# Mutating a minibinder against a DUF177 domain-containing protein

The target is a DUF177 domain-containing protein from Desulfocapsaceae.

Target sequence: MKIAFGEIGRGKTRYNIQDHSWLAQNAVETVSSLAAEITLQATGEDRVALEGVLKGIVSLDCARCGDPVAYELDEEFLYLVTTREEEISELQEKECSDEECNTLYLKEPVIDVAEILVEQFHLAVPAKVICGADCRGLCPECGGSLNRGECSCKEPEPDSPFAVLRKLKKD

Starting minibinder: GRIEKILSRLSEAAKYLIPFLESIIEELEELLEKASGKDKFKIKRIMRIVLKLYFLAKLLSRFLQRLLKKERNQ

Co-folded model of the target and the binder:
């Protein structure tokens, strides 16, 4: 969703984004809910304030076993946008004091809301999640889930160095 | 001074890192299209890590530009 500066008035205009088409389909396994609310306001010639909230629940793959893990998003952000590169320092110093605040320089006076949502999504989502502290992961031999009993590998021969490790883990 | 030079080198490094990560993301996307099973799971995990690094690098680059302007304006 691209919005030109000329379409943005001095009053706050609210946009509700209830689909997740802006998110790449390989970014998460599934989306249970994902919605954003964006408020745009022209704050001067060549200046726009974008306030945003990103909320939802996505499914991430467990880093150990691949099982789905529900992860809740609840992010607030502010972008102070300008097409004048020389104004970035002033905006950051005088207008943008919160850690949730970002200054953004754009060569063209067009805001790509999808790009901002993608940025905030990836900054919020952890690189790694685990389904539980007791997750046993996947079998290194067959790749089956140890949590769900999908491994049909027999115990190794008694002379195998790994047979000792398996007995210790079970005890 | 020395602080400005360090910040300038960090900012330049971050700016070069961004297109490097973009290239890796494109390669991972191509691999993901062809992958199946266990390979697909591994590629998805790598992709998530690289995407997070990419957006962190972009955030760092903007932050370093702000610090550089403060240092130069003193």
């Amino acid at each position: 969703m691209k919005i030109a500066f000329g379409e943005i008035g001095r009053g706050k205009t609210r946009y509700n984004i209830q689909d997740h088409s802006w998110l790449a389909q390989n970014a998460v396994e599934t989306v249970s809910s994902l919605a954003a609310e964006i408020t745009l306001q022209a704050t001067g010639e060549d200046r726009v304030a974008l306030e945003g909230v990103l909320k939802g629940i996505v499914s991430l793959d467990c880093a150990r076993c691949g099982d789905p893990v529900a992860y809740e998003l609840d992010e607030e952000f502010l972008y102070l946008v300008t097409t004048r590169e020389e104004e970035i320092s002033e905006l950051q110093e005088k207008e943008c004091s919160d850690e949730e605040c970002n200054t953004l320089y754009l060569k063209e006076p067009v805001i790509d809301v999808a790009e901002i949502l993608v940025e905030q999504f990836h900054l919020a989502v952890p690189a790694k999640v685990i389904c539980g502290a007791d997750c046993r992961g996947l079998c290194p031999e067959c790749g089956g889930s140890l949590n769900r009993g999908e491994c049909s590998c027999k115990e190794p021969e008694p002379d195998s160095p790994f047979a000792v490790l398996r007995k210790l883990k079970k005890d | 001074g020395r602080i400005e030079k360090i910040l300038s080198r960090l900012s330049e490094a971050a700016k070069y890192l961004i297109p490097f990560l973009e290239s890796i993301i494109e390669e991972l996307e191509e691999l993901l299209e062809k992958a199946s099973g266990k390979d697909k799971f591994k590629i998805k995990r790598i992709m998530r890590i690289v995407l997070k690094l990419y957006f962190l690098a972009k955030l760092l680059s903007r932050f370093l530009q702000r610090l550089l302007k403060k240092e130069r304006n003193q």

All structures and binding outcomes here are predictions, with no experimental measurement behind them.

## Variant 1: Arg48Asn, Lys52Tyr, Arg62His

Relative to the parent sequence, Arg48Asn, Lys52Tyr and Arg62His together weaken the predicted association. All three sit on the binder's second helix. In the parent, Arg48 hydrogen-bonds to the target backbone at Asp61 and Ala127, Lys52 does so at Leu123 and Val125, and Arg62 pairs with the target's Glu119. The variant has no reliable docked model, and we cannot tell which lost positive charge matters most.

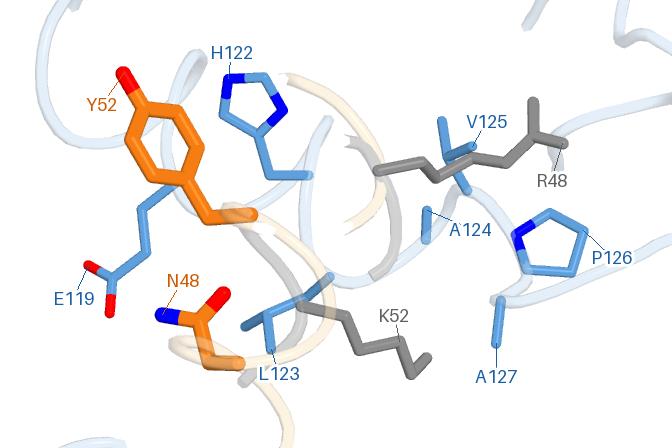
Lys52Tyr and Arg48Asn near target residues Glu119 and His122 to Ala127, with old side chains gray, new ones orange and target residues blue. Each close-up shows one of several predicted models, with close polar atoms joined by dashes; the text follows the consensus of the predictions, so the two can differ.

## Variant 2: Arg45Asn

With Arg45Asn, the binder is predicted to bind more strongly than the parent sequence. Like arginine, asparagine rests against the target's Ala63 and hydrogen-bonds to its backbone, while binder Phe41 gains contact with target Arg64. A compact amide seems sufficient here and may let the surfaces settle closer. The mutation is kept.

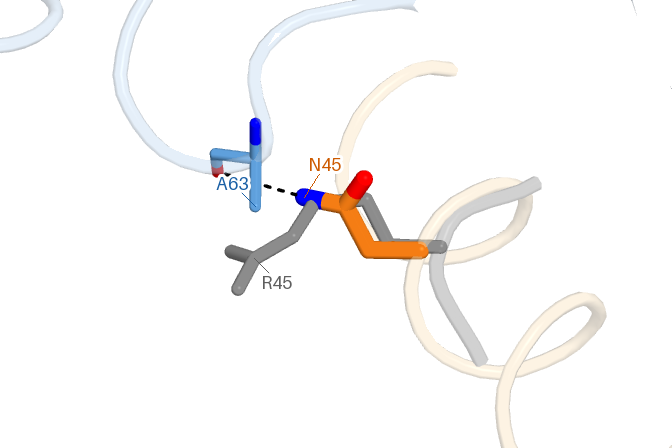
Arg45Asn beside the target's Ala63.

## Variant 3: Phe41Tyr, Lys44Arg, Arg66Phe

Phe41Tyr, Lys44Arg and Arg66Phe probably make a worse binder, by prediction, and are dropped. In the parent, Phe41 lies against target residues Ala63 to Gly66 and Leu138, Lys44 pairs with target Glu29, and Arg66 grazes Ile88, Ser89 and Gln92. The variant's placement is uncertain, so the contacts cannot single out a cause.

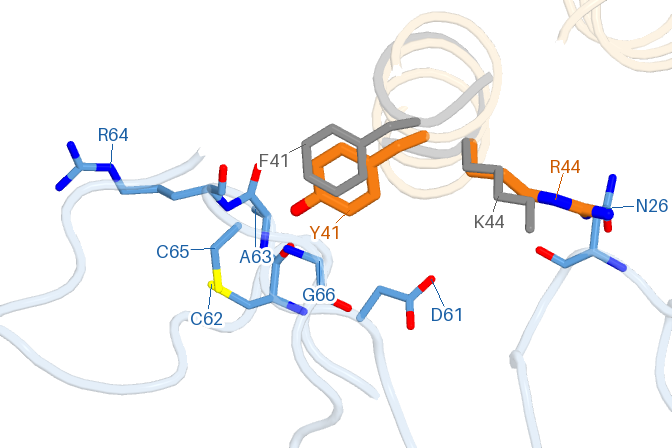
Phe41Tyr and Lys44Arg, overlaid on the parent's pose, near target Asn26 and Asp61 to Gly66.

## Variant 4: Lys52Gly

Lys52Gly greatly weakens the predicted association, leaving no convincing complex. Glycine removes the side chain that bonds to the target backbone at Leu123 and Val125 and lies across Ala127. A target helix ends here, and exposed carbonyls at helix ends suit an ammonium group. Glycine may also loosen the binder's own helix.

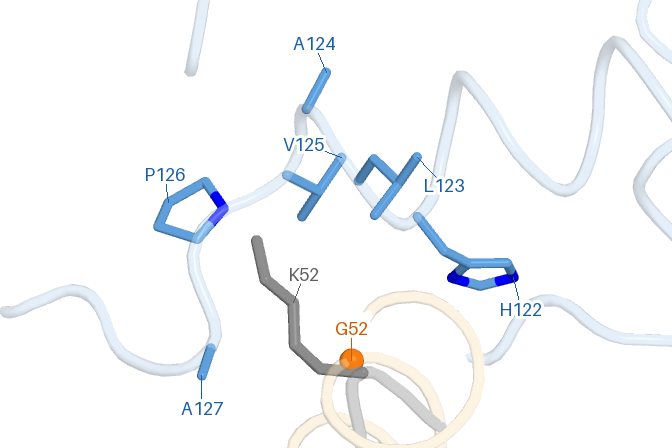
Lys52Gly beside target residues His122 to Ala127.

## Variant 5: Arg62Leu, Arg66Asn, Lys69Glu

Carrying Arg62Leu, Arg66Asn and Lys69Glu, the binder is expected to bind far more weakly than the parent sequence, and it docks unreliably. Leucine cannot keep Arg62's salt bridge to target Glu119, and asparagine shortens a side chain that only brushed the target. Glu69 puts a negative charge where lysine paired with target Glu85. Poorer charge matching to this acidic surface is a plausible explanation.

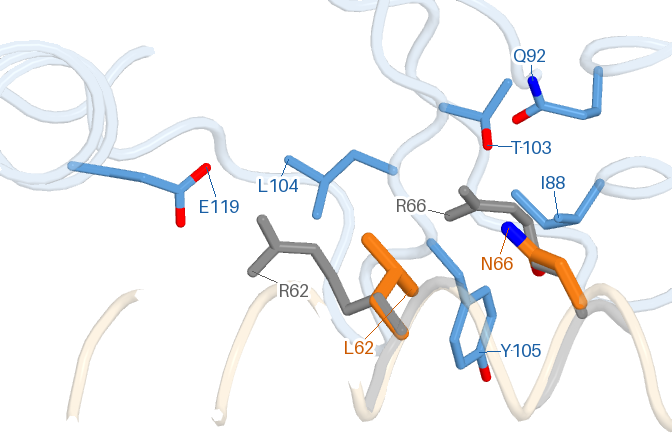
Arg66Asn and Arg62Leu, overlaid on the parent's pose, near target Ile88, Gln92, Leu104 and Glu119.

## Variant 6: Phe55Leu

Phe55Leu gives what is probably a much worse binder, with no dependable predicted pose. The parent's ring sits against Val118, Glu119 and His122 on a target helix. Leucine is hydrophobic too, but smaller and branched, which suggests this patch needs a broad aromatic face.

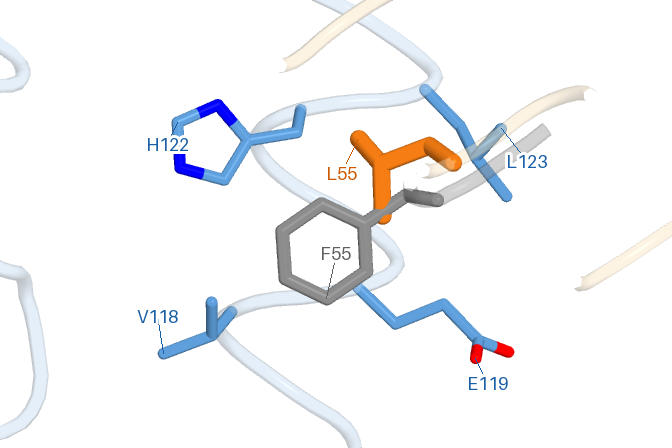
Phe55Leu, overlaid on the parent's pose, with target Val118, Glu119, His122 and Leu123.

## Variant 7: Lys52Glu

Against the parent sequence, Lys52Glu sharply weakens the modelled association, and the docking becomes uncertain. A carboxylate cannot donate lysine's hydrogen bonds to the backbone of target Leu123 and Val125, and would likely be repelled by those carbonyls. Glutamate suits helices, so the helix loosening possible with glycine is unlikely to be the whole explanation at this position.

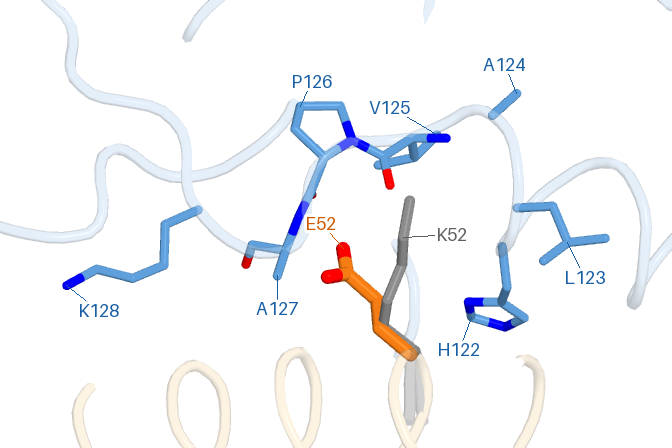
Lys52Glu, overlaid on the parent's pose, beside target residues His122 to Lys128.

## Variant 8: Glu29Ile, Lys38Tyr, Phe41Tyr

With Glu29Ile, Lys38Tyr and Phe41Tyr, predicted binding is far weaker than the parent's, and no trustworthy pose emerges. Binder Glu29, on the first helix, has no consistent target contact to lose. Lys38 hydrogen-bonds to the target backbone at Pro140 and Glu141, and Phe41 covers the loop around target Cys65. Phe41Tyr has now featured in two setbacks, so its hydroxyl may fit poorly, but neither variant isolates it.

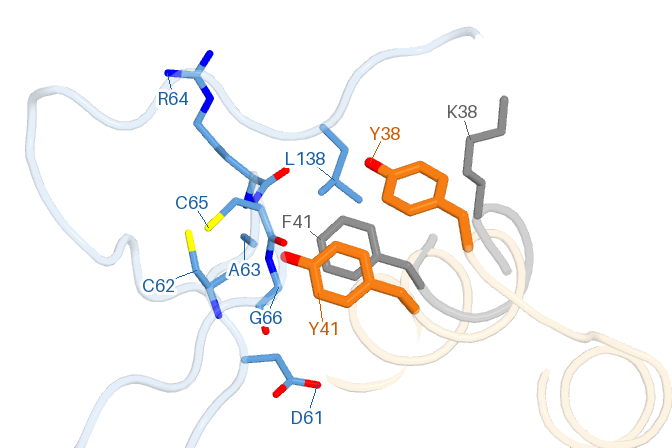
Phe41Tyr and Lys38Tyr, overlaid on the parent's pose, near target Asp61 to Gly66 and Leu138.

## Variant 9: Lys52Ile

Lys52Ile is, by prediction, probably a much worse binder, again without a credible pose. Isoleucine offers hydrocarbon for the target's Ala127 but no donor for its Leu123 and Val125 backbone. Tyrosine, glycine, glutamate and isoleucine all lack lysine's long reach to a positive tip, which appears to be what this site needs.

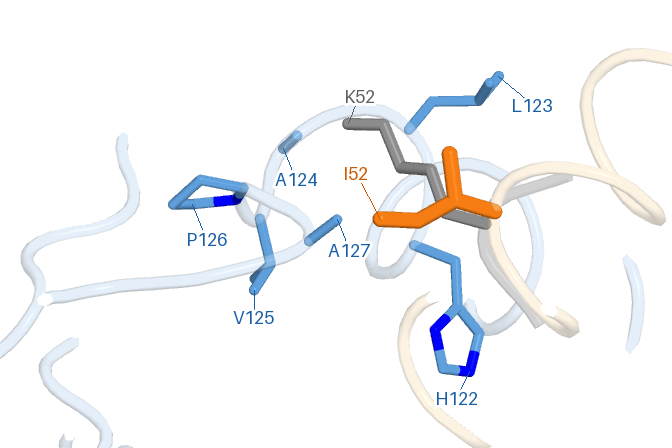
Lys52Ile beside target residues His122 to Ala127.

## Variant 10: Glu29Thr

Relative to the parent sequence, Glu29Thr strengthens the predicted association and is carried forward. Threonine lightly touches target Asn26, where glutamate had no lasting contact. Binder Met47 gains packing on target Val28, while Lys44 loses its salt bridge to the target's own Glu29. Removing a negative charge near an acidic target may help, though these small shifts do not settle the reason.

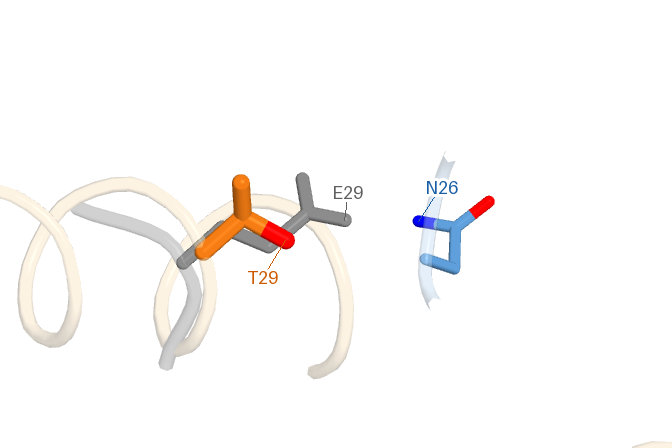
Glu29Thr beside the target's Asn26.

## Variant 11: Lys44Arg, Phe55Tyr, Leu59Ile

The binder with Lys44Arg, Phe55Tyr and Leu59Ile is predicted to bind more strongly, and it becomes the parent sequence. Arg44 keeps the salt bridge that lysine now makes with target Asp61. Tyr55 preserves aromatic packing on target Val118, Glu119, His122 and Leu123. Ile59 rests on target Glu119 and Leu123, whereas leucine only skimmed Asn102.

Elsewhere, binder Phe41 gains contact with target Asp61, and Lys38 loses its bond to Pro140. Arg48 trades its Asp61 hydrogen bond and Ala127 packing for contact with target Leu60 and Val125. Better packing at position 59 is an attractive explanation, but the credit belongs to the set.

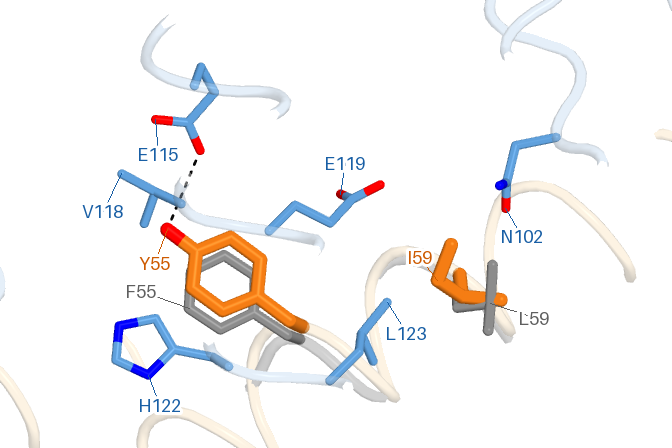
Phe55Tyr and Leu59Ile with target Asn102, Glu115, Val118, Glu119, His122 and Leu123.

## Variant 12: Arg66Lys

Arg66Lys probably yields a far worse binder in the prediction and is discarded. Arg66 by now packs against target Ile88, Ser89 and Gln92, while the lysine variant cannot be placed with confidence. Since the charge is unchanged, arginine's reach and flat guanidinium group probably matter. The earlier phenylalanine and asparagine replacements lacked that group too.

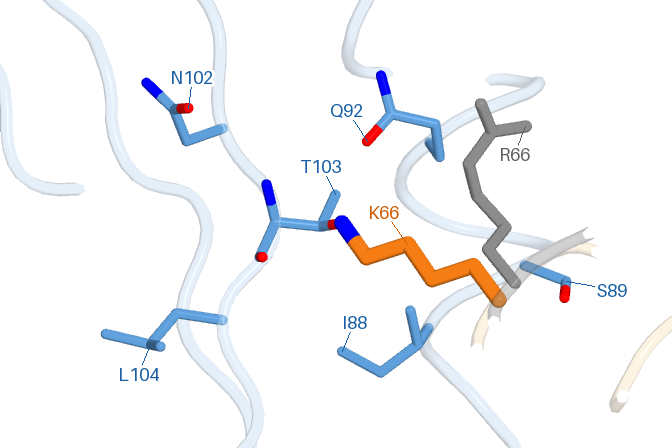
Arg66Lys, overlaid on the parent's pose, near target Ile88, Ser89, Gln92 and Asn102 to Leu104.

## Variant 13: Leu56Lys

Leu56Lys greatly weakens the predicted association relative to the parent sequence, which stays in place. Binder Leu56 makes a hydrophobic contact with target Leu123, and the variant has no well-defined pose. A charge beside that leucine may be costly in this background.

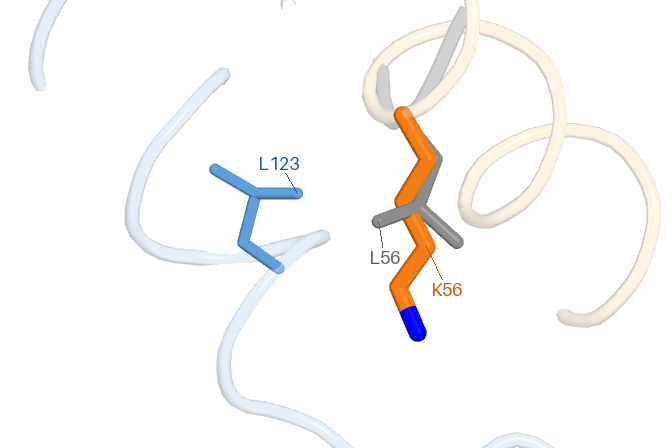
Leu56Lys, overlaid on the parent's pose, beside the target's Leu123.

## Variant 14: Tyr16Glu, Leu51Phe, Gln65Phe

With Tyr16Glu, Leu51Phe and Gln65Phe, the binder is expected to bind more strongly than the parent sequence, and all three are retained. Position 16 has no steady target contact either way. Phe51 keeps leucine's contact with target His122 and extends to Asn26 and Ala27. Phe65 packs on target Glu85, which glutamine did not consistently reach. The rings plausibly enlarge the buried surface, though neither is tested alone.

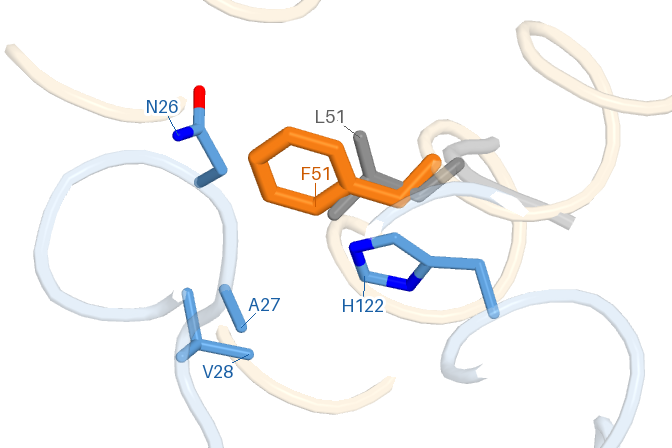
Leu51Phe with target Asn26, Ala27, Val28 and His122.

## Variant 15: Ala13Glu, Leu56Lys, Lys69Val

Ala13Glu, Leu56Lys and Lys69Val probably make a better binder, as computed, and are kept. Position 13 makes no lasting target contact before or after. Val69 gives up lysine's salt bridge to target Glu85 and packs on Glu86 and Ile88. Binder Lys70 gains packing on target Glu93, while Arg66 loses a backbone hydrogen bond to Ser89.

Lys56 only brushes target Leu123, yet the mutation that was so damaging alone is now tolerated. The added phenylalanines or the accompanying mutations may compensate, but the contacts do not show how.

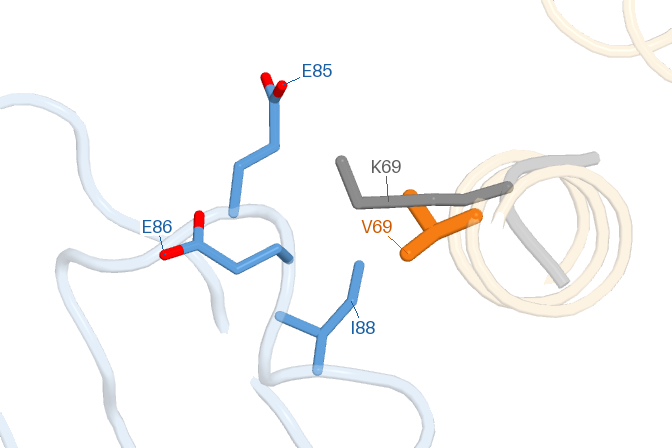
Lys69Val with target Glu85, Glu86 and Ile88.

## What the target wants from a binder

Variant 15 is the best design overall, with a confidently modelled interface and much better predicted binding than the start.

Final sequence: GRIEKILSRLSEEAKELIPFLESIIEELTELLEKASGKDKFKIRNIMRIVFKLYYKAKILSRFLFRLLVKERNQ

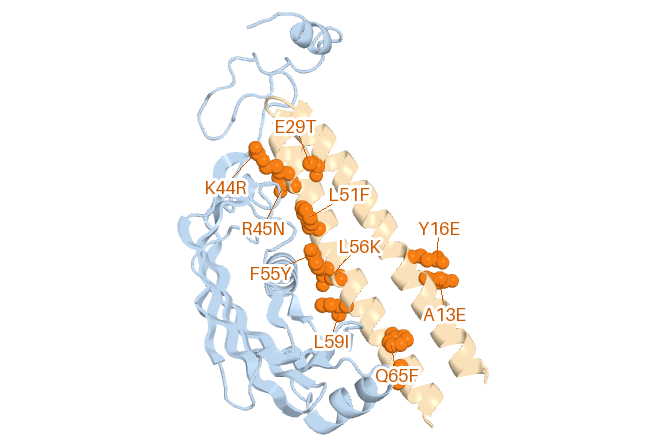
The final complex, with the target pale blue, the binder pale orange and side chains that differ from the start as orange spheres.

The predictions favor a long second helix that combines positive side chains with aromatic packing. Single mutations give the clearest case for Lys52, bonding to the target backbone at His122, Leu123 and Val125; for an aromatic residue at 55, against the target helix from Val118 to Leu123; and for Arg66, at target Ile88, Ser89 and Gln92. They also favor small, neutral polar residues at 29 and 45, which finally hydrogen-bond to target Asn26 and the Asp61 backbone.

The supporting positions are less cleanly tested. Binder Phe41, Phe51, Ile59, Phe65 and Val69 supply packing, and Arg48 bonds to the backbone of target Pro126. Salt bridges join binder Arg44 to target Glu29 and Asp61, Lys58 to Glu115, Arg62 to Glu119, and Lys70 to Glu93.

The predictions argue against replacing Lys52, shrinking the ring at 55 to leucine, treating lysine as equivalent to Arg66, or stripping several positive charges at once. Tyrosine at 41 remains suspect, and lysine at 56 is tolerated only in the final combination.